Designing a minibinder for a bacterial ribonuclease P protein

The binder covers a face of the bacterial ribonuclease P protein component where an exposed β-strand edge lies beside a helix bearing two phenylalanines. Arginines and a lysine, on nearby loops and a second helix, surround this patch with positive charge. The binder is a 66-residue miniprotein whose third strand pairs with the exposed edge.

Target sequence: MRRQLRLRRRTDFDAVFQRGKLLSNRMLVLRSLPNQLPHNRYGFTTSKRLGNAVVRNRVRRRLREGIRSLQARPGWDVVVSARIAAAQADFHQLKTAVANLFARAGILAKDPDASGGEKLP

Starting binder sequence: MEIIVVKSKDPNYVYVFVELEDPDLEKKDPGITEFLFKEVKRSELDEFIARVRAAKSQEELEDVFN

A model of the two together, with the target as the first chain:
């Protein structure tokens, strides 16, 4: 049974878009919903309003990298949509925008404060 | 191509989704789906679906969802 590796089914999208918690900031919109799985599933979208194909592909890559670089708690279905401001953001700004929404949604694993000066990029 | 339609909170509208297939993404980040989505008027849905099915590339699909 290959039920639940990715957000792909109509019932998945229906659940997230009907019952998910919606949060936003200047760059992104996030919908999140607890799932019944031991892992997270992520969906993200871009629109033509971001710019041409080059710009949209860049935003998609940066969102993938940003999500990948964050430590999320398991058990969540998450959809991230890019707003127009995301097209003008660099990678650090996009990662910060993703982290902001993950934290507000309760998805982000606690980031330990850097008290010893050892800070990773 | 699979086209997913779910209802919107506005009864005159639906959400339409199409997954963007990327074999490299499936290997590198197996838990991530990329997709296009748009809220579409029910009265325009049949024409929208026809345009989606007529698209021959991701560029054309993105144009339809614009």
């Amino acid at each position: 049974m290959r039920r639940q590796l990715r957000l792909r089914r109509r019932t998945d999208f229906d659940a997230v878009f009907q019952r998910g918690k919606l949060l936003s900031n200047r760059m992104l919109v996030l919908r999140s919903l607890p799932n019944q799985l031991p892992h997270n599933r992520y969906g993200f979208t871009t629109s033509k309003r971001l710019g041409n194909a080059v710009v949209r592909n860049r935003v998609r890559r940066r969102l993938r990298e940003g999500i990948r670089s964050l430590q999320a708690r398991p058990g969540w279905d998450v959809v991230v949509s890019a707003r127009i401001a995301a097209a003008q953001a660099d990678f650090h700004q996009l990662k910060t925008a993703v982290a902001n929404l993950f934290a507000r949604a309760g998805i982000l694993a606690k980031d330990p404060d850097a008290s010893g000066g050892e800070k990773l990029p | 191509m699979e086209i997913i339609v779910v209802k919107s909170k506005d009864p005159n509208y639906v959400y339409v989704f199409v997954e963007l297939e990327d074999p490299d993404l499936e290997k590198k980040d197996p838990g991530i789906t990329e997709f296009l989505f748009k809220e579409v008027k029910r009265s325009e849905l049949d024409e929208f679906i026809a345009r989606v099915r007529a698209a021959k590339s991701q560029e054309e699909l993105e144009d339809v969802f614009n």

All structures here are computed rather than measured, as is every verdict on whether binding rises, falls or holds. Each mutant is built from and compared with the reference, meaning the best design so far. Edits always refer to binder positions.

1. L20V and D63E alter a loop leucine that grazes target R60 and a helix 3 aspartate that forms a salt bridge with target K48. My guess is that the pair weakens binding. E63 keeps the bridge, but V20 makes no lasting contact, and binder E34 loses its bridge to target R64. Small shifts may unsettle neighbouring contacts, though neither edit is tested alone.

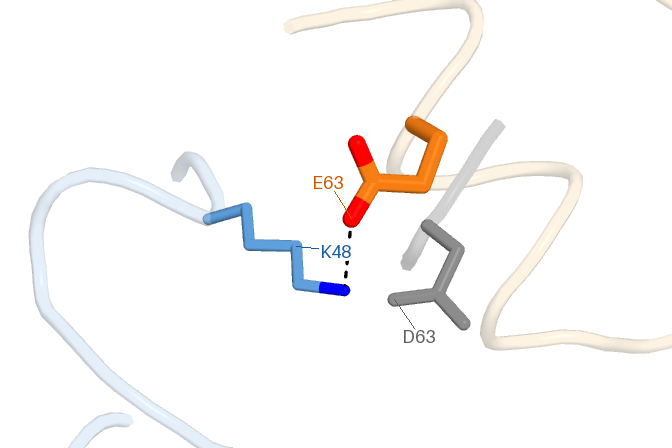
D63E beside target K48, with the old side chain gray, the new one orange and target residues blue. Dashes in these pictures mark polar contacts in a single prediction; the text counts only contacts that most of the models share.

2. L25P, E62K and N66D come together. Binder L25, in helix 1, rests on target R64; E62, in helix 3, pairs with target R56 and R60; and the terminal N66 lies against target K48. Flag on this mutant: a predicted affinity loss. P25 loses its contact, K62 sits near the like-charged R60, and D66 stays on K48. Charge repulsion and a proline in a helix are both plausible causes.

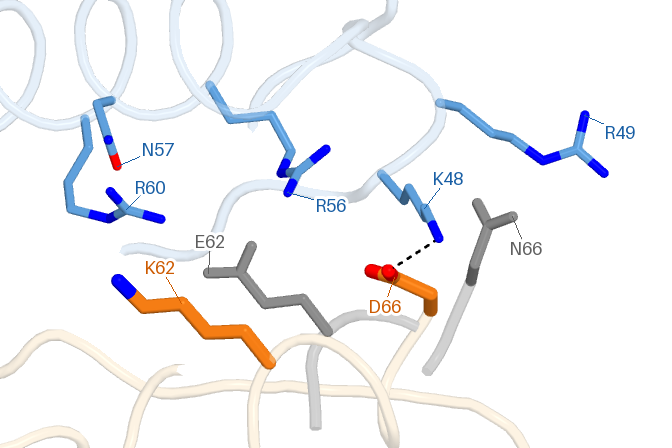
E62K and N66D with target K48, R49, R56, N57 and R60.

3. E19K reverses the charge of a strand 2 glutamate that bridges to target R6 and R8. The E19K variant should bind far less tightly than the reference. No reliable bound arrangement emerges, so its contacts cannot be read. The likely trouble is a positive side chain facing two arginines.

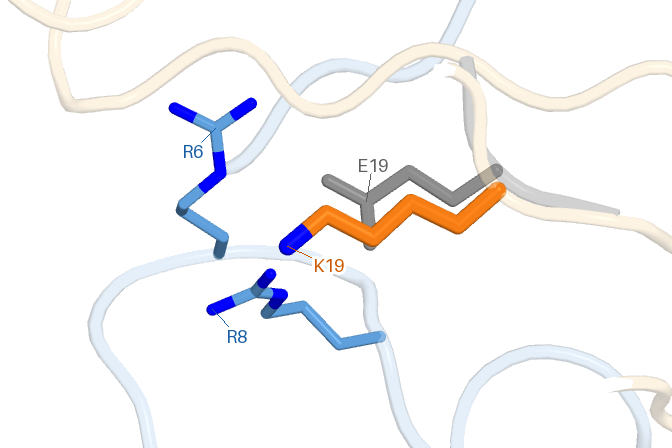
E19K, overlaid on the reference pose, with target R6 and R8.

4. G31N adds a side chain to the loop glycine just before strand 3, whose backbone hydrogen-bonds to that of target Y42. The prediction is that G31N strengthens binding. N31 keeps that bond and adds one to the backbone of target N40, probably securing the end of the strand pairing. This mutant becomes the reference.

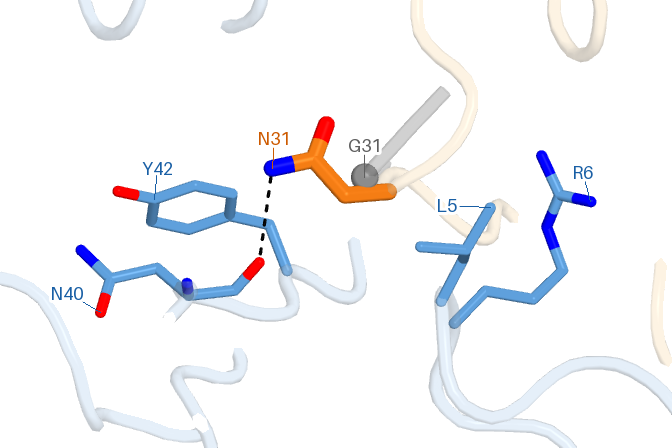
G31N with target L5, R6, N40 and Y42.

5. F35L and E62W replace a strand 3 phenylalanine that packs against target F13, G43, F44, T45 and V79, and the glutamate paired with target R56. Flag on these edits: a possible drop in affinity. L35 keeps the backbone bond to F44 but no longer packs on F44 or V79. W62 lies against target T46, S47 and R56 without a salt bridge. A less well filled hydrophobic patch, the lost charge, or both could be responsible.

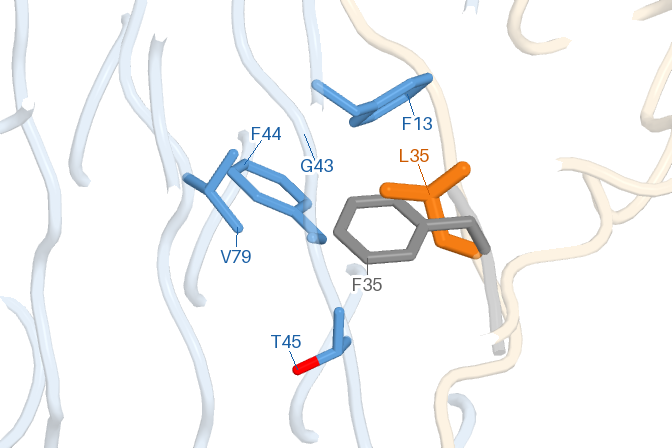
F35L with target F13, G43, F44, T45 and V79.

6. E19K returns with P30Y. In this reference, binder E19 bridges to target R8, and the backbone of the loop residue P30 hydrogen-bonds to target R6. This variant should bind much more weakly than the reference. The model finds no convincing placement for it. Since E19K does comparable damage alone, we learn little about the tyrosine.

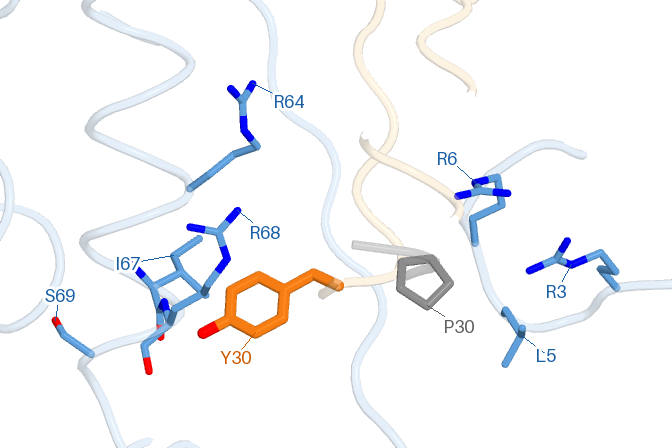
P30Y, overlaid on the reference pose, with target R3, L5, R6, R64, I67, R68 and S69.

7. V6E, K9F and Q58R change a strand 1 valine resting on target D14, a loop lysine that skims target F17 and Q18, and a helix 3 glutamine just within reach of target R60. My guess is that the trio greatly weakens binding. There is no dependable model of the complex. E6 could face the acidic D14 and R58 the basic R60, so either repulsion may contribute.

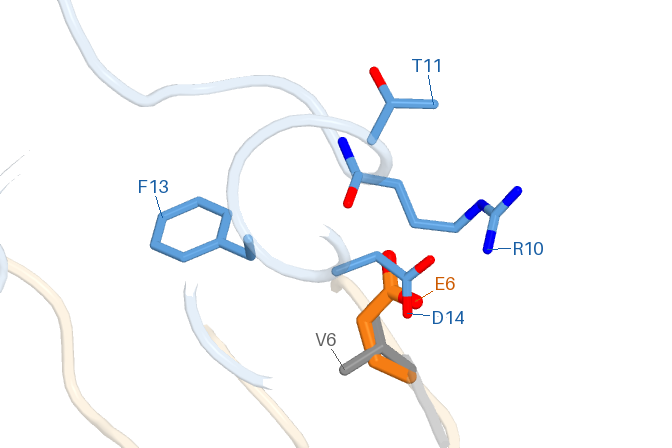
V6E, overlaid on the reference pose, with target R10, T11, F13 and D14.

8. F17W enlarges the binder's own F17, on strand 2, which packs against target F13 and F17. Flag on F17W: affinity is predicted to fall. The tryptophan retains only the contact with target F13. Its larger ring probably fits this space poorly.

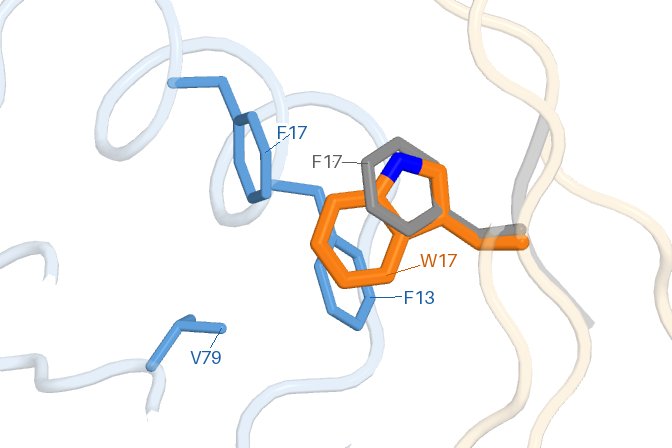
Binder F17W with target F13, F17 and V79.

9. I4D and F37A remove two hydrophobic side chains: binder I4, on strand 1, lies against target R10 and F13, and F37, on strand 3, against target F17. This variant should bind far less tightly than the reference. D4 still touches R10 but leaves F13, while A37 only brushes target T45. Both target phenylalanines lose a partner, which likely explains the decline, although the blame cannot be divided.

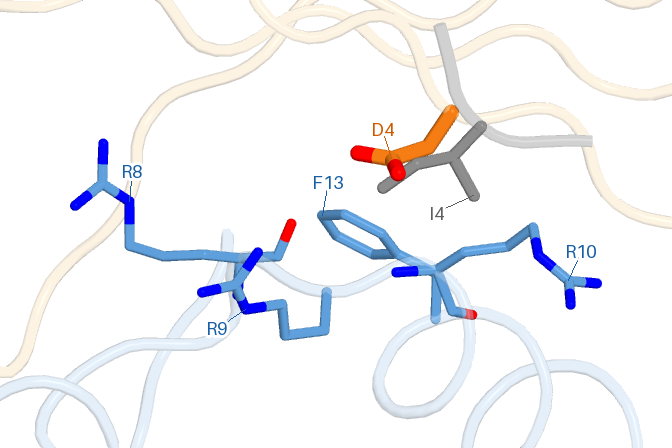
I4D with target R8, R9, R10 and F13.

10. E26I, E34R and D63S each replace an acid. Binder E26, in helix 1, bridges to target R6 and R8; E34, on strand 3, to target R60 and R64; and D63 to target K48. I expect the combination to weaken binding sharply. The mutant has no trustworthy docked structure. Removing these acids while pointing an arginine toward other arginines probably spoils the charge match.

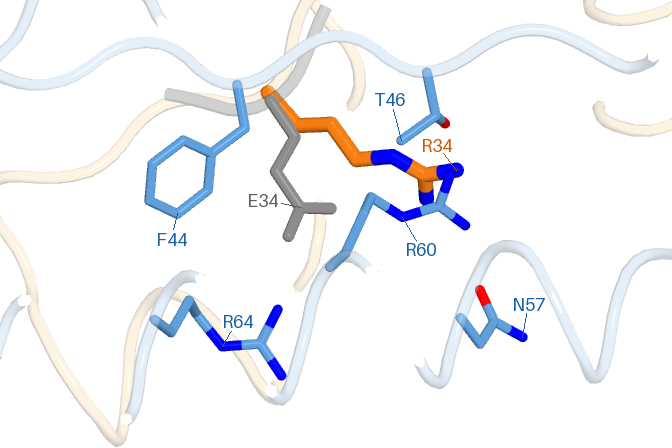
E34R, overlaid on the reference pose, with target F44, T46, N57, R60 and R64.

11. E19A and L25Y replace the glutamate paired with target R8 and the leucine on target R64. Flag on this pair: probably no real change in computed affinity, so the reference stays. A19 has no steady partner, Y25 still packs on R64, and binder E26 and E34 each lose a salt bridge. Unless the tyrosine compensates, the bridge at position 19 is dispensable, suggesting that E19K suffers mainly from its added positive charge.

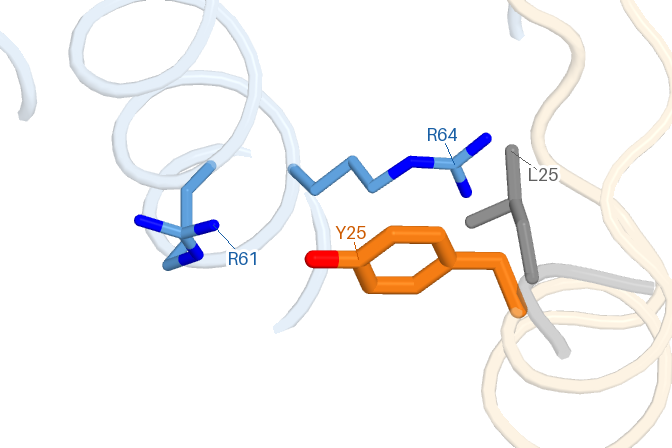
L25Y with target R61 and R64.

12. E26R and E62Q reverse the acid that pairs with target R6 and R8 and neutralize the one that pairs with target R56. The variant should bind much less tightly than the reference. Its position on the target cannot be modelled with confidence. Repulsion between binder R26 and the target's arginine-rich loop is a reasonable suspect, perhaps compounded by the missing charge at 62.

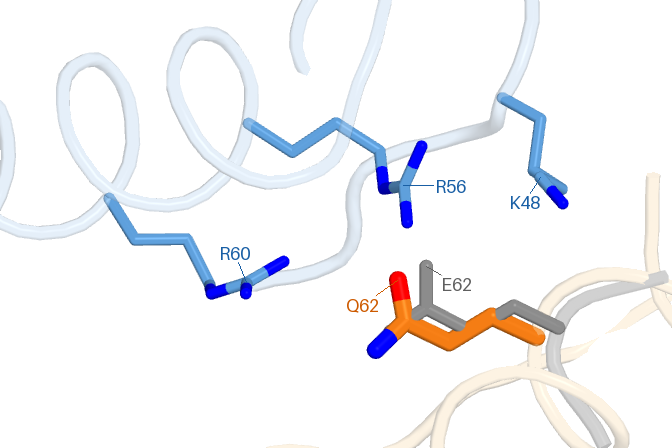
E62Q, overlaid on the reference pose, with target K48, R56 and R60.

13. K7P and D29E change a strand 1 lysine whose backbone hydrogen-bonds to target Q18 and a loop aspartate that bridges to target R68. My guess is that together they strengthen binding. Both interactions survive, binder T33 now packs on target L7, and binder K28 no longer sits near R68. Less positive charge, a stiffer backbone or the glutamate's longer reach might help; the contacts do not settle which. This mutant becomes the reference.

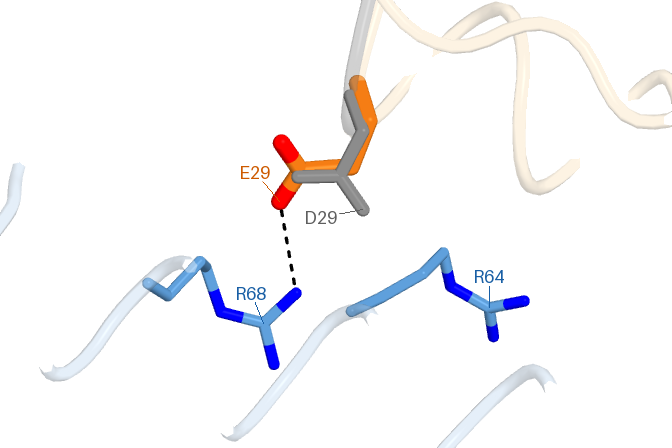
D29E with target R64 and R68.

14. F37M puts a flexible side chain in place of the ring that rests on target F17. Flag on F37M: predicted affinity stays about level, and the edit is not kept. Methionine packs on the same target residue, suggesting that hydrophobic bulk matters here more than aromaticity.

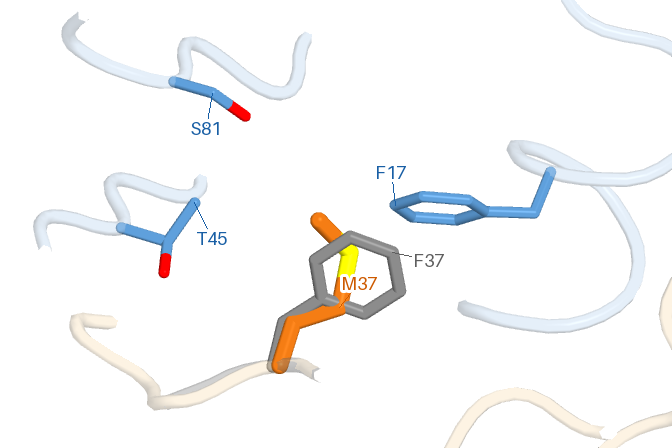
F37M with target F17, T45 and S81.

15. V6I, F17I and L36V exchange hydrophobic residues across the binder's strands. V6 touches target D14, binder F17 covers target F13 and F17, and L36 skims target T45 and T46. This variant should bind more tightly than the reference, and it takes over that role. I6 reaches target R10, F13, D14 and F17; I17 touches only F13; V36 remains marginal; and binder F35 gains contact with target F17. The smaller residue at 17 may let its neighbours close in, unlike tryptophan, but no edit can be credited separately.

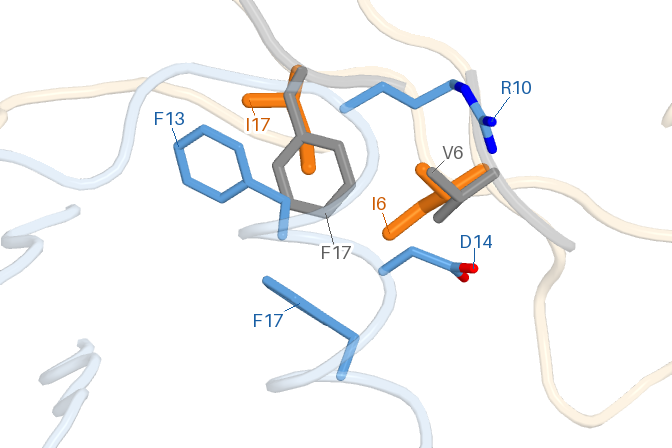
Binder V6I and F17I with target R10, F13, D14 and F17.

16. E29Y, F35S and N66K replace the acid paired with target R68, the phenylalanine spanning the target's hydrophobic patch, and the asparagine against target K48 and R49. My expectation is that these edits severely weaken binding. No credible complex is obtained. Serine would leave the patch largely uncovered, and the other edits make the binder less negative, so all three may contribute.

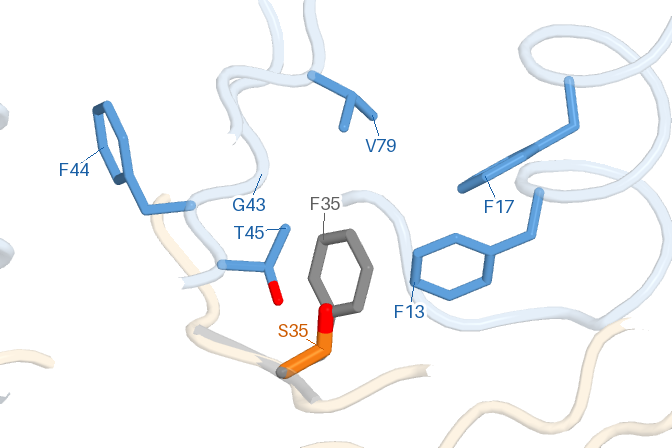
F35S, overlaid on the reference pose, with target F13, F17, G43, F44, T45 and V79.

17. S8L and F37L change a loop serine that grazes target Q18 and the phenylalanine on target F17 and T45. Flag on these edits: little predicted effect on affinity, so neither is kept. L8 finds no stable partner, while L37 holds onto target F17. As with methionine, a sizeable hydrophobic side chain seems sufficient at 37.

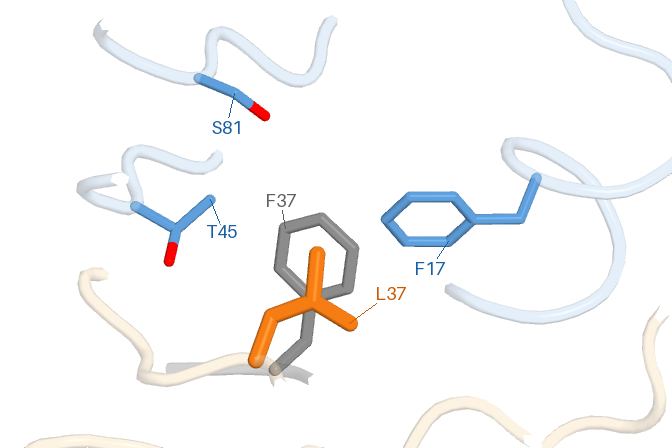
F37L with target F17, T45 and S81.

The best design overall is mutant 15, which carries V6I, K7P, F17I, D29E, G31N and L36V. It is predicted to bind far better than the starting design, with a confidently modelled interface.

Final binder sequence: MEIIVIPSKDPNYVYVIVELEDPDLEKKEPNITEFVFKEVKRSELDEFIARVRAAKSQEELEDVFN

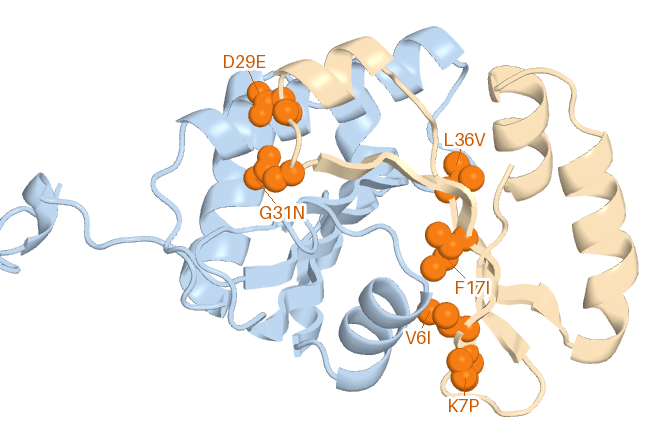
The whole final complex, with the target pale blue, the binder pale orange and side chains that differ from the start as orange spheres.

What does this target want? The predictions favor a strand paired with target Y42 to F44 through binder positions 31, 33 and 35, with asparagine at 31 adding a bond to target N40. Beside it, they favor hydrophobic cover for target F13 and F17: phenylalanine at 35, isoleucines at 4, 6 and 17, and phenylalanine, methionine or leucine at 37. Around that core, they favor acids at 26, 29, 34 and 62, facing target R6, R8, R68, R60, R64 and R56, although these are tested only in combinations. Position 19 appears to accept glutamate or alanine.

The clearest things to avoid, by these predictions, are lysine at 19 and tryptophan at 17. The combined mutants also argue against positive charges at 26, 34 or 62, acids at 4 or 6, and undersized side chains at 35 or 37.